The target, an effector protein from Ceratobasidium sp. AG-Ba (possibly a single domain): MRFTSYILAASAALLGSGVVQGLTINPKTITPPKHLYSFSLKFTDNYAFSGPLGYRVGLGLTGGDMTAPNGTLIGKFIPGIGGETGIIDTNNNLQIDVRGYVKFADEPNSYAFLHITGVGPLAGKPYDAHHIETNSTTRSAWNTYFVVANVTLVNPALLIGDAFAWSTSA

The starting design, an 86-residue minibinder: MDFSRFSIEELIELLLEADDDEDAERIFQAYRDRRAERGADPEKTESILVFLVFAYGDLRKERDDPDGDPAQIEGIRAFIRRIAAL

The two are predicted to dock like this:
Amino acid sequence: MRFTSYILAASAALLGSGVVQGLTINPKTITPPKHLYSFSLKFTDNYAFSGPLGYRVGLGLTGGDMTAPNGTLIGKFIPGIGGETGIIDTNNNLQIDVRGYVKFADEPNSYAFLHITGVGPLAGKPYDAHHIETNSTTRSAWNTYFVVANVTLVNPALLIGDAFAWSTSA
Amino acid sequence: MDFSRFSIEELIELLLEADDDEDAERIFQAYRDRRAERGADPEKTESILVFLVFAYGDLRKERDDPDGDPAQIEGIRAFIRRIAAL
């Protein structure tokens, strides 16, 4: 009986305080991500076609650079692996879909796989997300980063951008 | 040729028939100028122009190929008209 009375009194105090019922749900803010790298992607000639889903793009990857925020070269995109296979859809949205492999220049036998996806109106400022997978020991934290980039298509053969990360590591 | 007197719609029809890259470049500049005259955002105009240049190259490759596919030529022409109107 004493434990039952204590439990009921404690439960009534928690429910009677109104703390849970009086709370306003306030959305958490998003802190700015940190500049992780800048990059360029170089492409072949376009093998685009007009199809039922829109204007399908097909660009082979011929190279590119990855630079640290201070401008130091940290990696190179491996030519002949990956490319752009996105689409300008029938609503004139650019659907970005790029894959690439980076060889890190400052760490032996160290690579990253990048899968880059994005969406935005063709006549707008596109952003994309970078999924990064790496065997780098010095950059192992990149495997858990959430990465976004702004991008500029300078011409059909050259895309440039700046990538920014939120760390999910402690 | 002086492209300054043509509307956006006329410029795009001229682009679709162009066979001289110097004429195409002048058409792109005139397109830029017509958009500026109607108060279009210059960043938006430049984004469209990147894809117009891109698609013009694709059109030339398919159109100029003796084995070019007429359905692809029409699809690329339709794409150019569609994005130029943005």

The binder's third and fourth helices lay across target strands and loops. They covered a hydrophobic patch including Y55, I88, L122 and L153, with polar partners such as N46, S50 and N92 around it.

All structures and binding effects here were computed, not measured. Each candidate was made from, and compared with, the best design so far, called the template.

## Candidate 1: positions 72 and 82

With Q72->F + R82->H, computed binding went down sharply. Binder Q72 had hydrogen-bonded to the target's S50 backbone, and R82 to its D89 backbone and N92. Losing those bonds may have mattered, but the candidate could not be placed reliably, and neither swap was isolated.

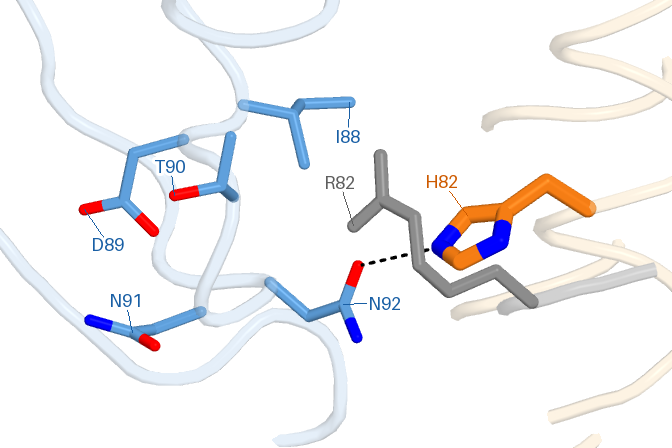
R82->H near target D89, T90 and N92, with the old side chain gray, the new one orange and target residues blue. Throughout, dashed lines are the polar contacts of just the one model drawn; the discussion ignores those that don't recur across predictions.

## Candidate 2: position 58

D58->F was predicted to be very damaging. The aspartate had hydrogen-bonded to target N46 and Y55. No dependable pose emerged, but a phenyl ring cannot make those bonds, which probably contributed.

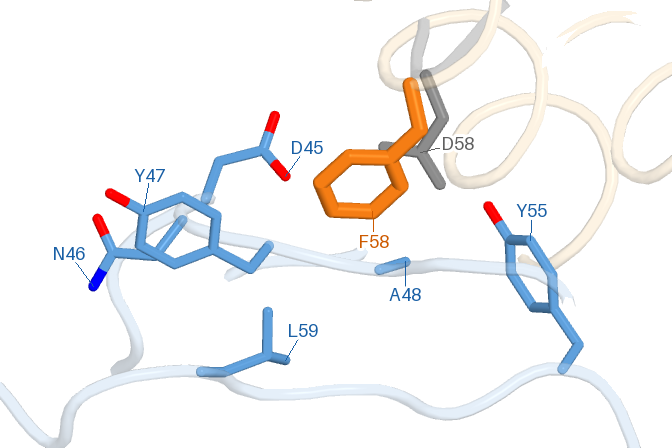
D58->F beside target N46 and Y55.

## Candidate 3: positions 47, 58 and 82

S47->L + D58->T + R82->H came out far behind in the prediction. Binder S47 had touched target A123, while D58 and R82 had supplied hydrogen bonds. Disturbing both polar anchors was a plausible cause, though the new contacts were too uncertain to read.

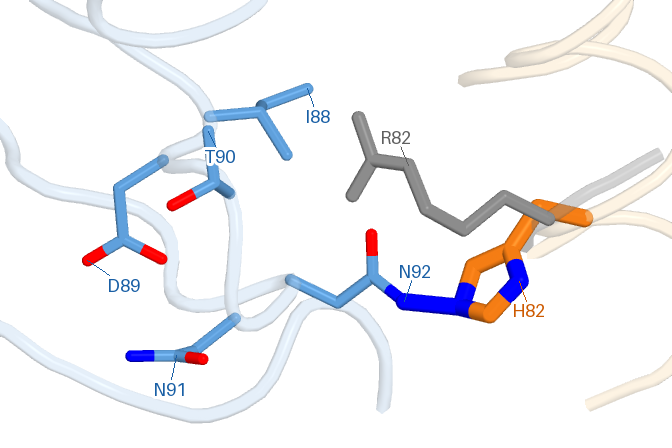
R82->H beside target residues I88 to N92.

## Candidate 4: position 82

Predicted affinity fell steeply with R82->I. Arginine had rested against target T90 and bonded to D89 and N92. The new pose was unreliable, but isoleucine's short, nonpolar side chain presumably could replace neither the reach nor the bonds.

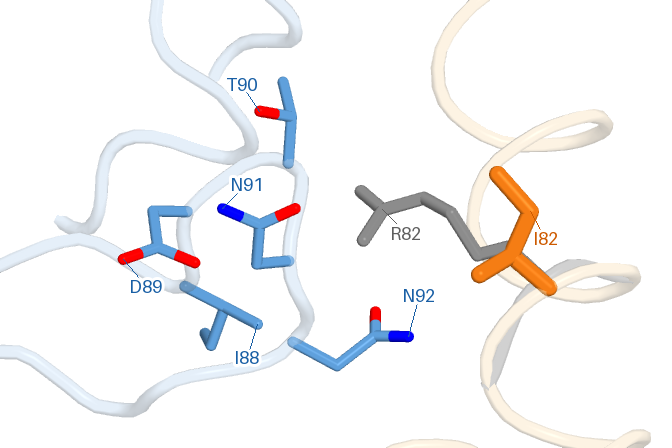
R82->I near target D89, T90 and N92, with the variant laid onto the earlier pose.

## Candidate 5: positions 44 and 47

With K44->E + S47->K, computed binding went up, and this became the template. Both positions still touched target A123, while the new K47 also reached target G124 and hydrogen-bonded to its backbone. That bond may have helped, though the charge reversal at binder position 44 could also have contributed.

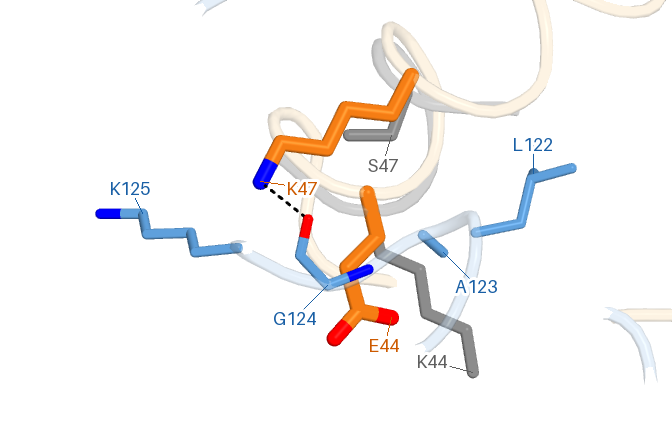
K44->E + S47->K near target A123, G124 and K125.

## Candidate 6: positions 50 and 58

The predicted effect of V50->I + D58->W was strongly negative. Isoleucine kept valine's contacts with target L153 and P156. Tryptophan lay against target N46, Y47 and A48 but gave up the hydrogen bonds to N46 and Y55, suggesting that bulk was a poor substitute for polar pairing.

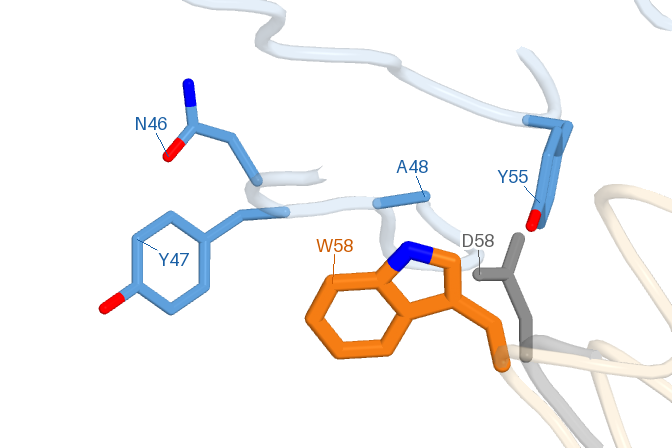
D58->W among target N46, Y47, A48 and Y55.

## Candidate 7: position 54

F54->M was predicted to be advantageous and was carried forward. Methionine stayed against target N46 and P156 and exchanged L59 for Y55, while binder K61 regained a hydrogen bond to the target's N46 backbone. A flexible, nonpolar chain may have fitted this spot better than a rigid ring.

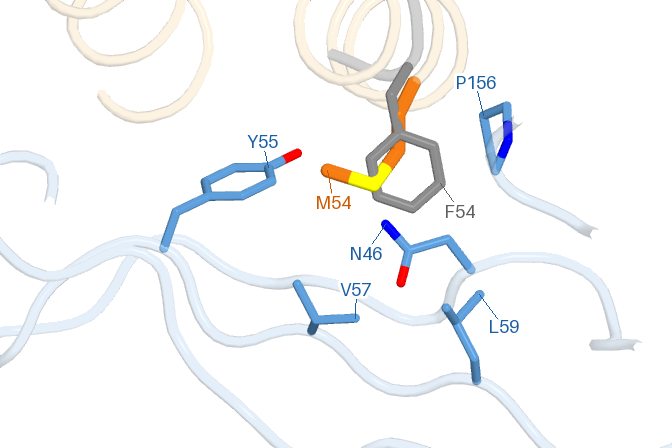
F54->M among target N46, Y55, L59 and P156.

## Candidate 8: positions 51 and 82

Predicted affinity fell a long way with F51->I + R82->E. Isoleucine kept target I88 and L122 but lost L94 and L153. Glutamate still bonded to target N92 but lost D89 and T90. This pair alone could not show which swap cost more.

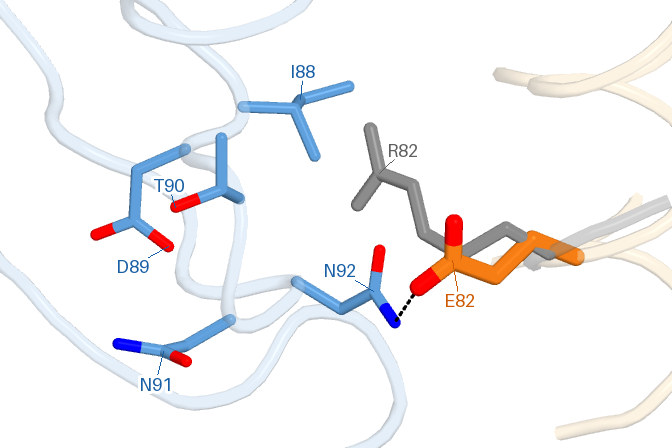
R82->E near target D89, T90 and N92.

## Candidate 9: position 82

R82->E alone came out behind in the prediction. The bond to target N92 survived, but the D89 and T90 contacts went; a carboxylate cannot donate a hydrogen bond to a backbone carbonyl as arginine can. The milder drop suggested that F51->I had added to the previous candidate's loss.

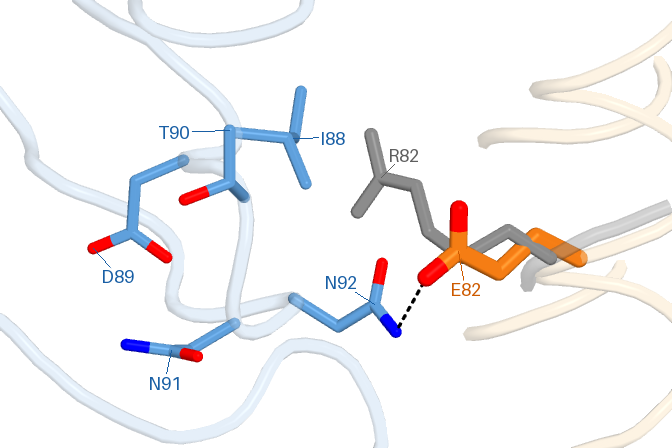
R82->E alongside target residues I88 to N92.

## Candidate 10: positions 47, 51 and 86

K47->N + F51->H + L86->I came out ahead in the prediction and became the template. Asparagine bonded to the backbone of target A123 as well as G124. Isoleucine kept target N92 and added L122, which binder I83 now touched too.

Histidine lost target L94 and L153, just as isoleucine had at position 51, so those contacts appeared dispensable in this combination. No single swap could be credited.

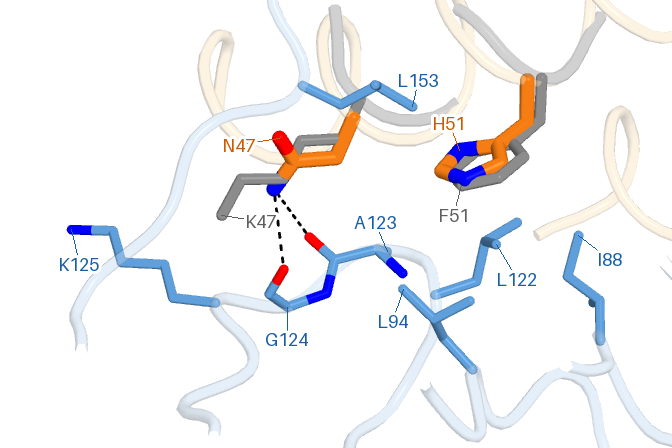
K47->N + F51->H near target I88, L122, A123 and G124.

## Candidate 11: position 79

F79->I sent computed binding far down. Phenylalanine had spanned target Y55 and I88, whereas isoleucine reached only Y55. Binder M54 also lost target Y55. Despite new contacts elsewhere, the broad ring seemed necessary to bridge this patch.

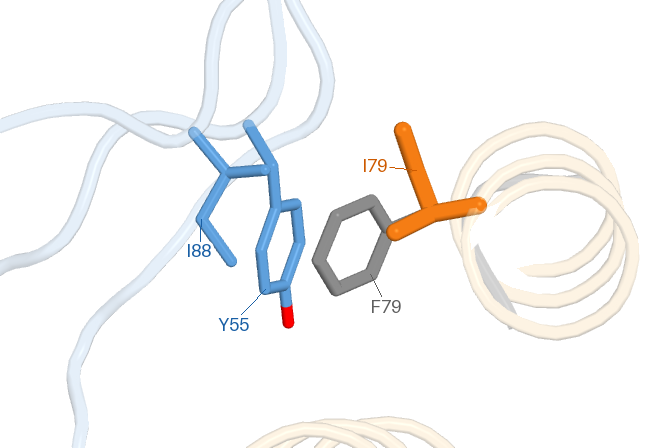
F79->I with target Y55 and I88.

## Candidate 12: position 82

On the updated template, the predicted effect of R82->E was negative. Glutamate again held target N92 while losing the D89 backbone bond and the T90 contact, supporting the idea that arginine's length and donor groups mattered.

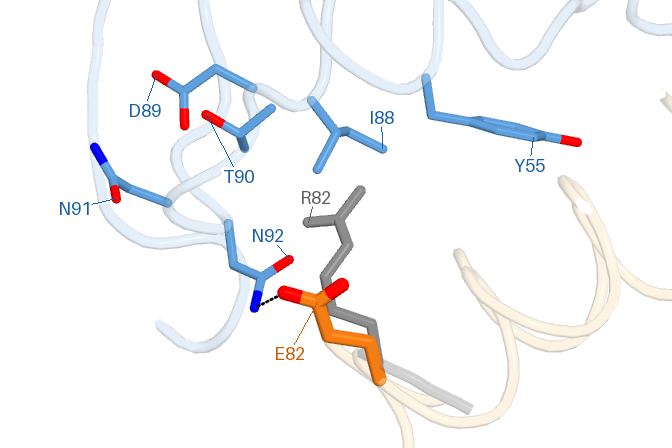
R82->E with target Y55, D89, T90 and N92.

## Candidate 13: positions 44 and 54

Predicted affinity fell with E44->Q + M54->Q. Position 44 still touched target A123, but position 54 lost target Y55, and binder V50 and V53 lost target P156. A polar amide may have suited this largely hydrophobic spot less well, though that swap was not tested alone.

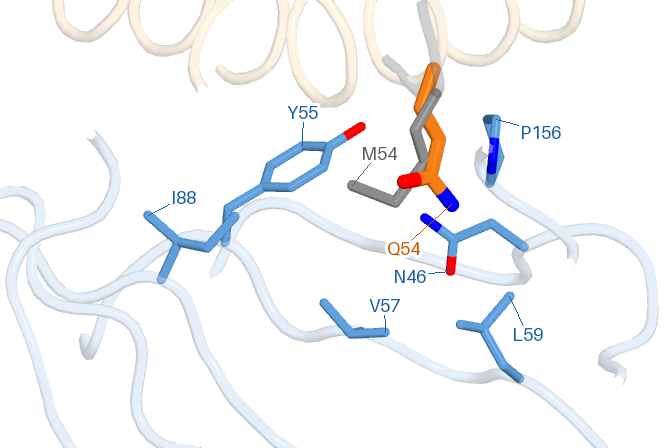
M54->Q among target N46, Y55 and P156.

## Candidate 14: positions 54, 82 and 86

M54->F + R82->E + I86->V was predicted to be severely damaging. Phenylalanine traded target N46 and Y55 for L153, glutamate lost target D89 and T90, and the smaller valine only grazed target N92 and L122. The drop exceeded that of R82->E alone, so the losses probably accumulated.

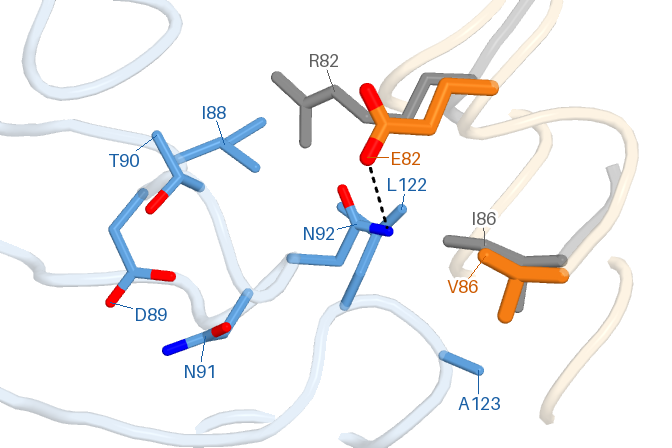
R82->E + I86->V near target D89, N92 and L122.

## Candidate 15: positions 50, 72 and 75

Computed binding went down with V50->L + Q72->W + G75->Q. Leucine lost target P156, while glutamine met target S50, which glycine had scarcely reached. Tryptophan covered target A48, F49, S50 and Y55 but lacked Q72's bonds to the A48 and S50 backbones. The added packing apparently did not repay the losses.

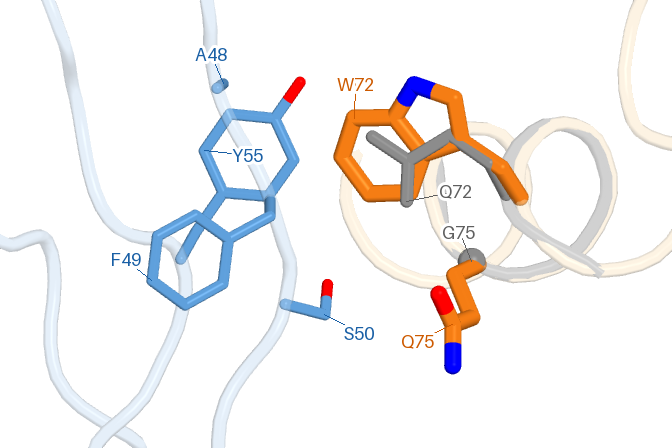
Q72->W + G75->Q near target A48, F49, S50 and Y55, with the old binder laid onto the new pose.

## Candidate 16: positions 47, 50 and 76

N47->A + V50->R + I76->L landed far behind in the prediction. Alanine gave up the backbone bonds to target A123 and G124, arginine lost target N155 and P156, and leucine preserved the contact with target Y55. Binder D58 also lost its bond to target N46, so the cause may have been spread across the interface.

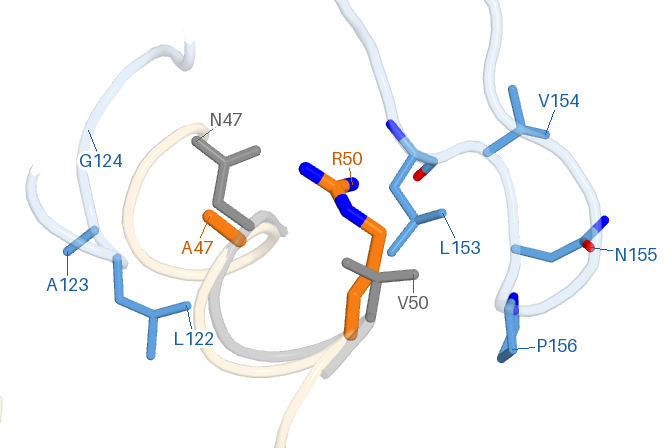
N47->A + V50->R near target A123, G124, L153 and P156.

## Candidate 17: positions 72 and 83

Q72->F + I83->M had a large negative predicted effect. Methionine kept the contact with target L122. Phenylalanine touched target A48 and F49 without glutamine's backbone bonds, and binder I76 lost target Y55. Hydrogen bonds gained elsewhere apparently did not compensate, though neither swap was isolated.

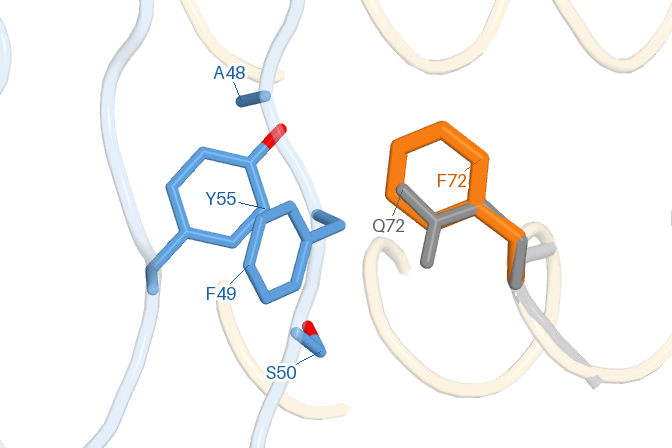
Q72->F beside target A48, F49, S50 and Y55.

## What the predictions favor

The best design was candidate 10: MDFSRFSIEELIELLLEADDDEDAERIFQAYRDRRAERGADPEETENILVHLVMAYGDLRKERDDPDGDPAQIEGIRAFIRRIAAI

It carried K44->E + S47->N + F51->H + F54->M + L86->I and came out far ahead of the start in the prediction. Its confidently modelled interface also included a salt bridge from binder E43 to target K125.

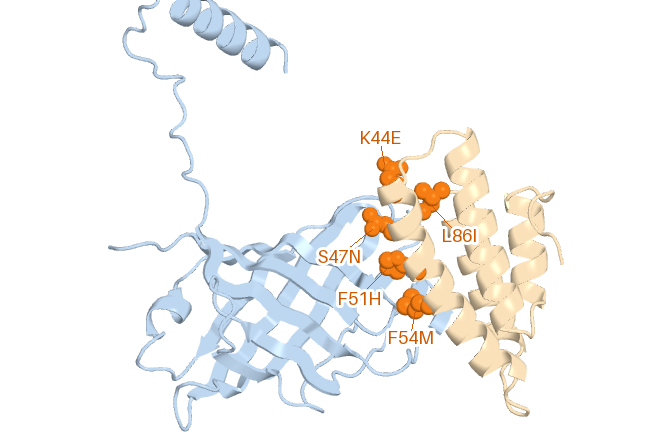
The final complex, with the target pale blue, the binder pale orange and side chains that differ from the start as orange spheres.

The predictions favored a hydrophobic center ringed by hydrogen bonds. Single swaps gave the clearest evidence: aromatic F79 across target Y55 and I88, flexible M54 against target Y55 and P156, small acidic D58 bonding to target N46 and Y55, and long R82 reaching target D89 and N92.

Combined swaps gave weaker support to amides at binder positions 47 and 72, where they bonded to target loop backbones, and to branched nonpolar residues at 50, 83 and 86. Position 51 accommodated a phenylalanine or histidine ring. The predictions argued against shrinking F79, reversing the charge of R82, or trading the polar anchors for hydrophobic bulk.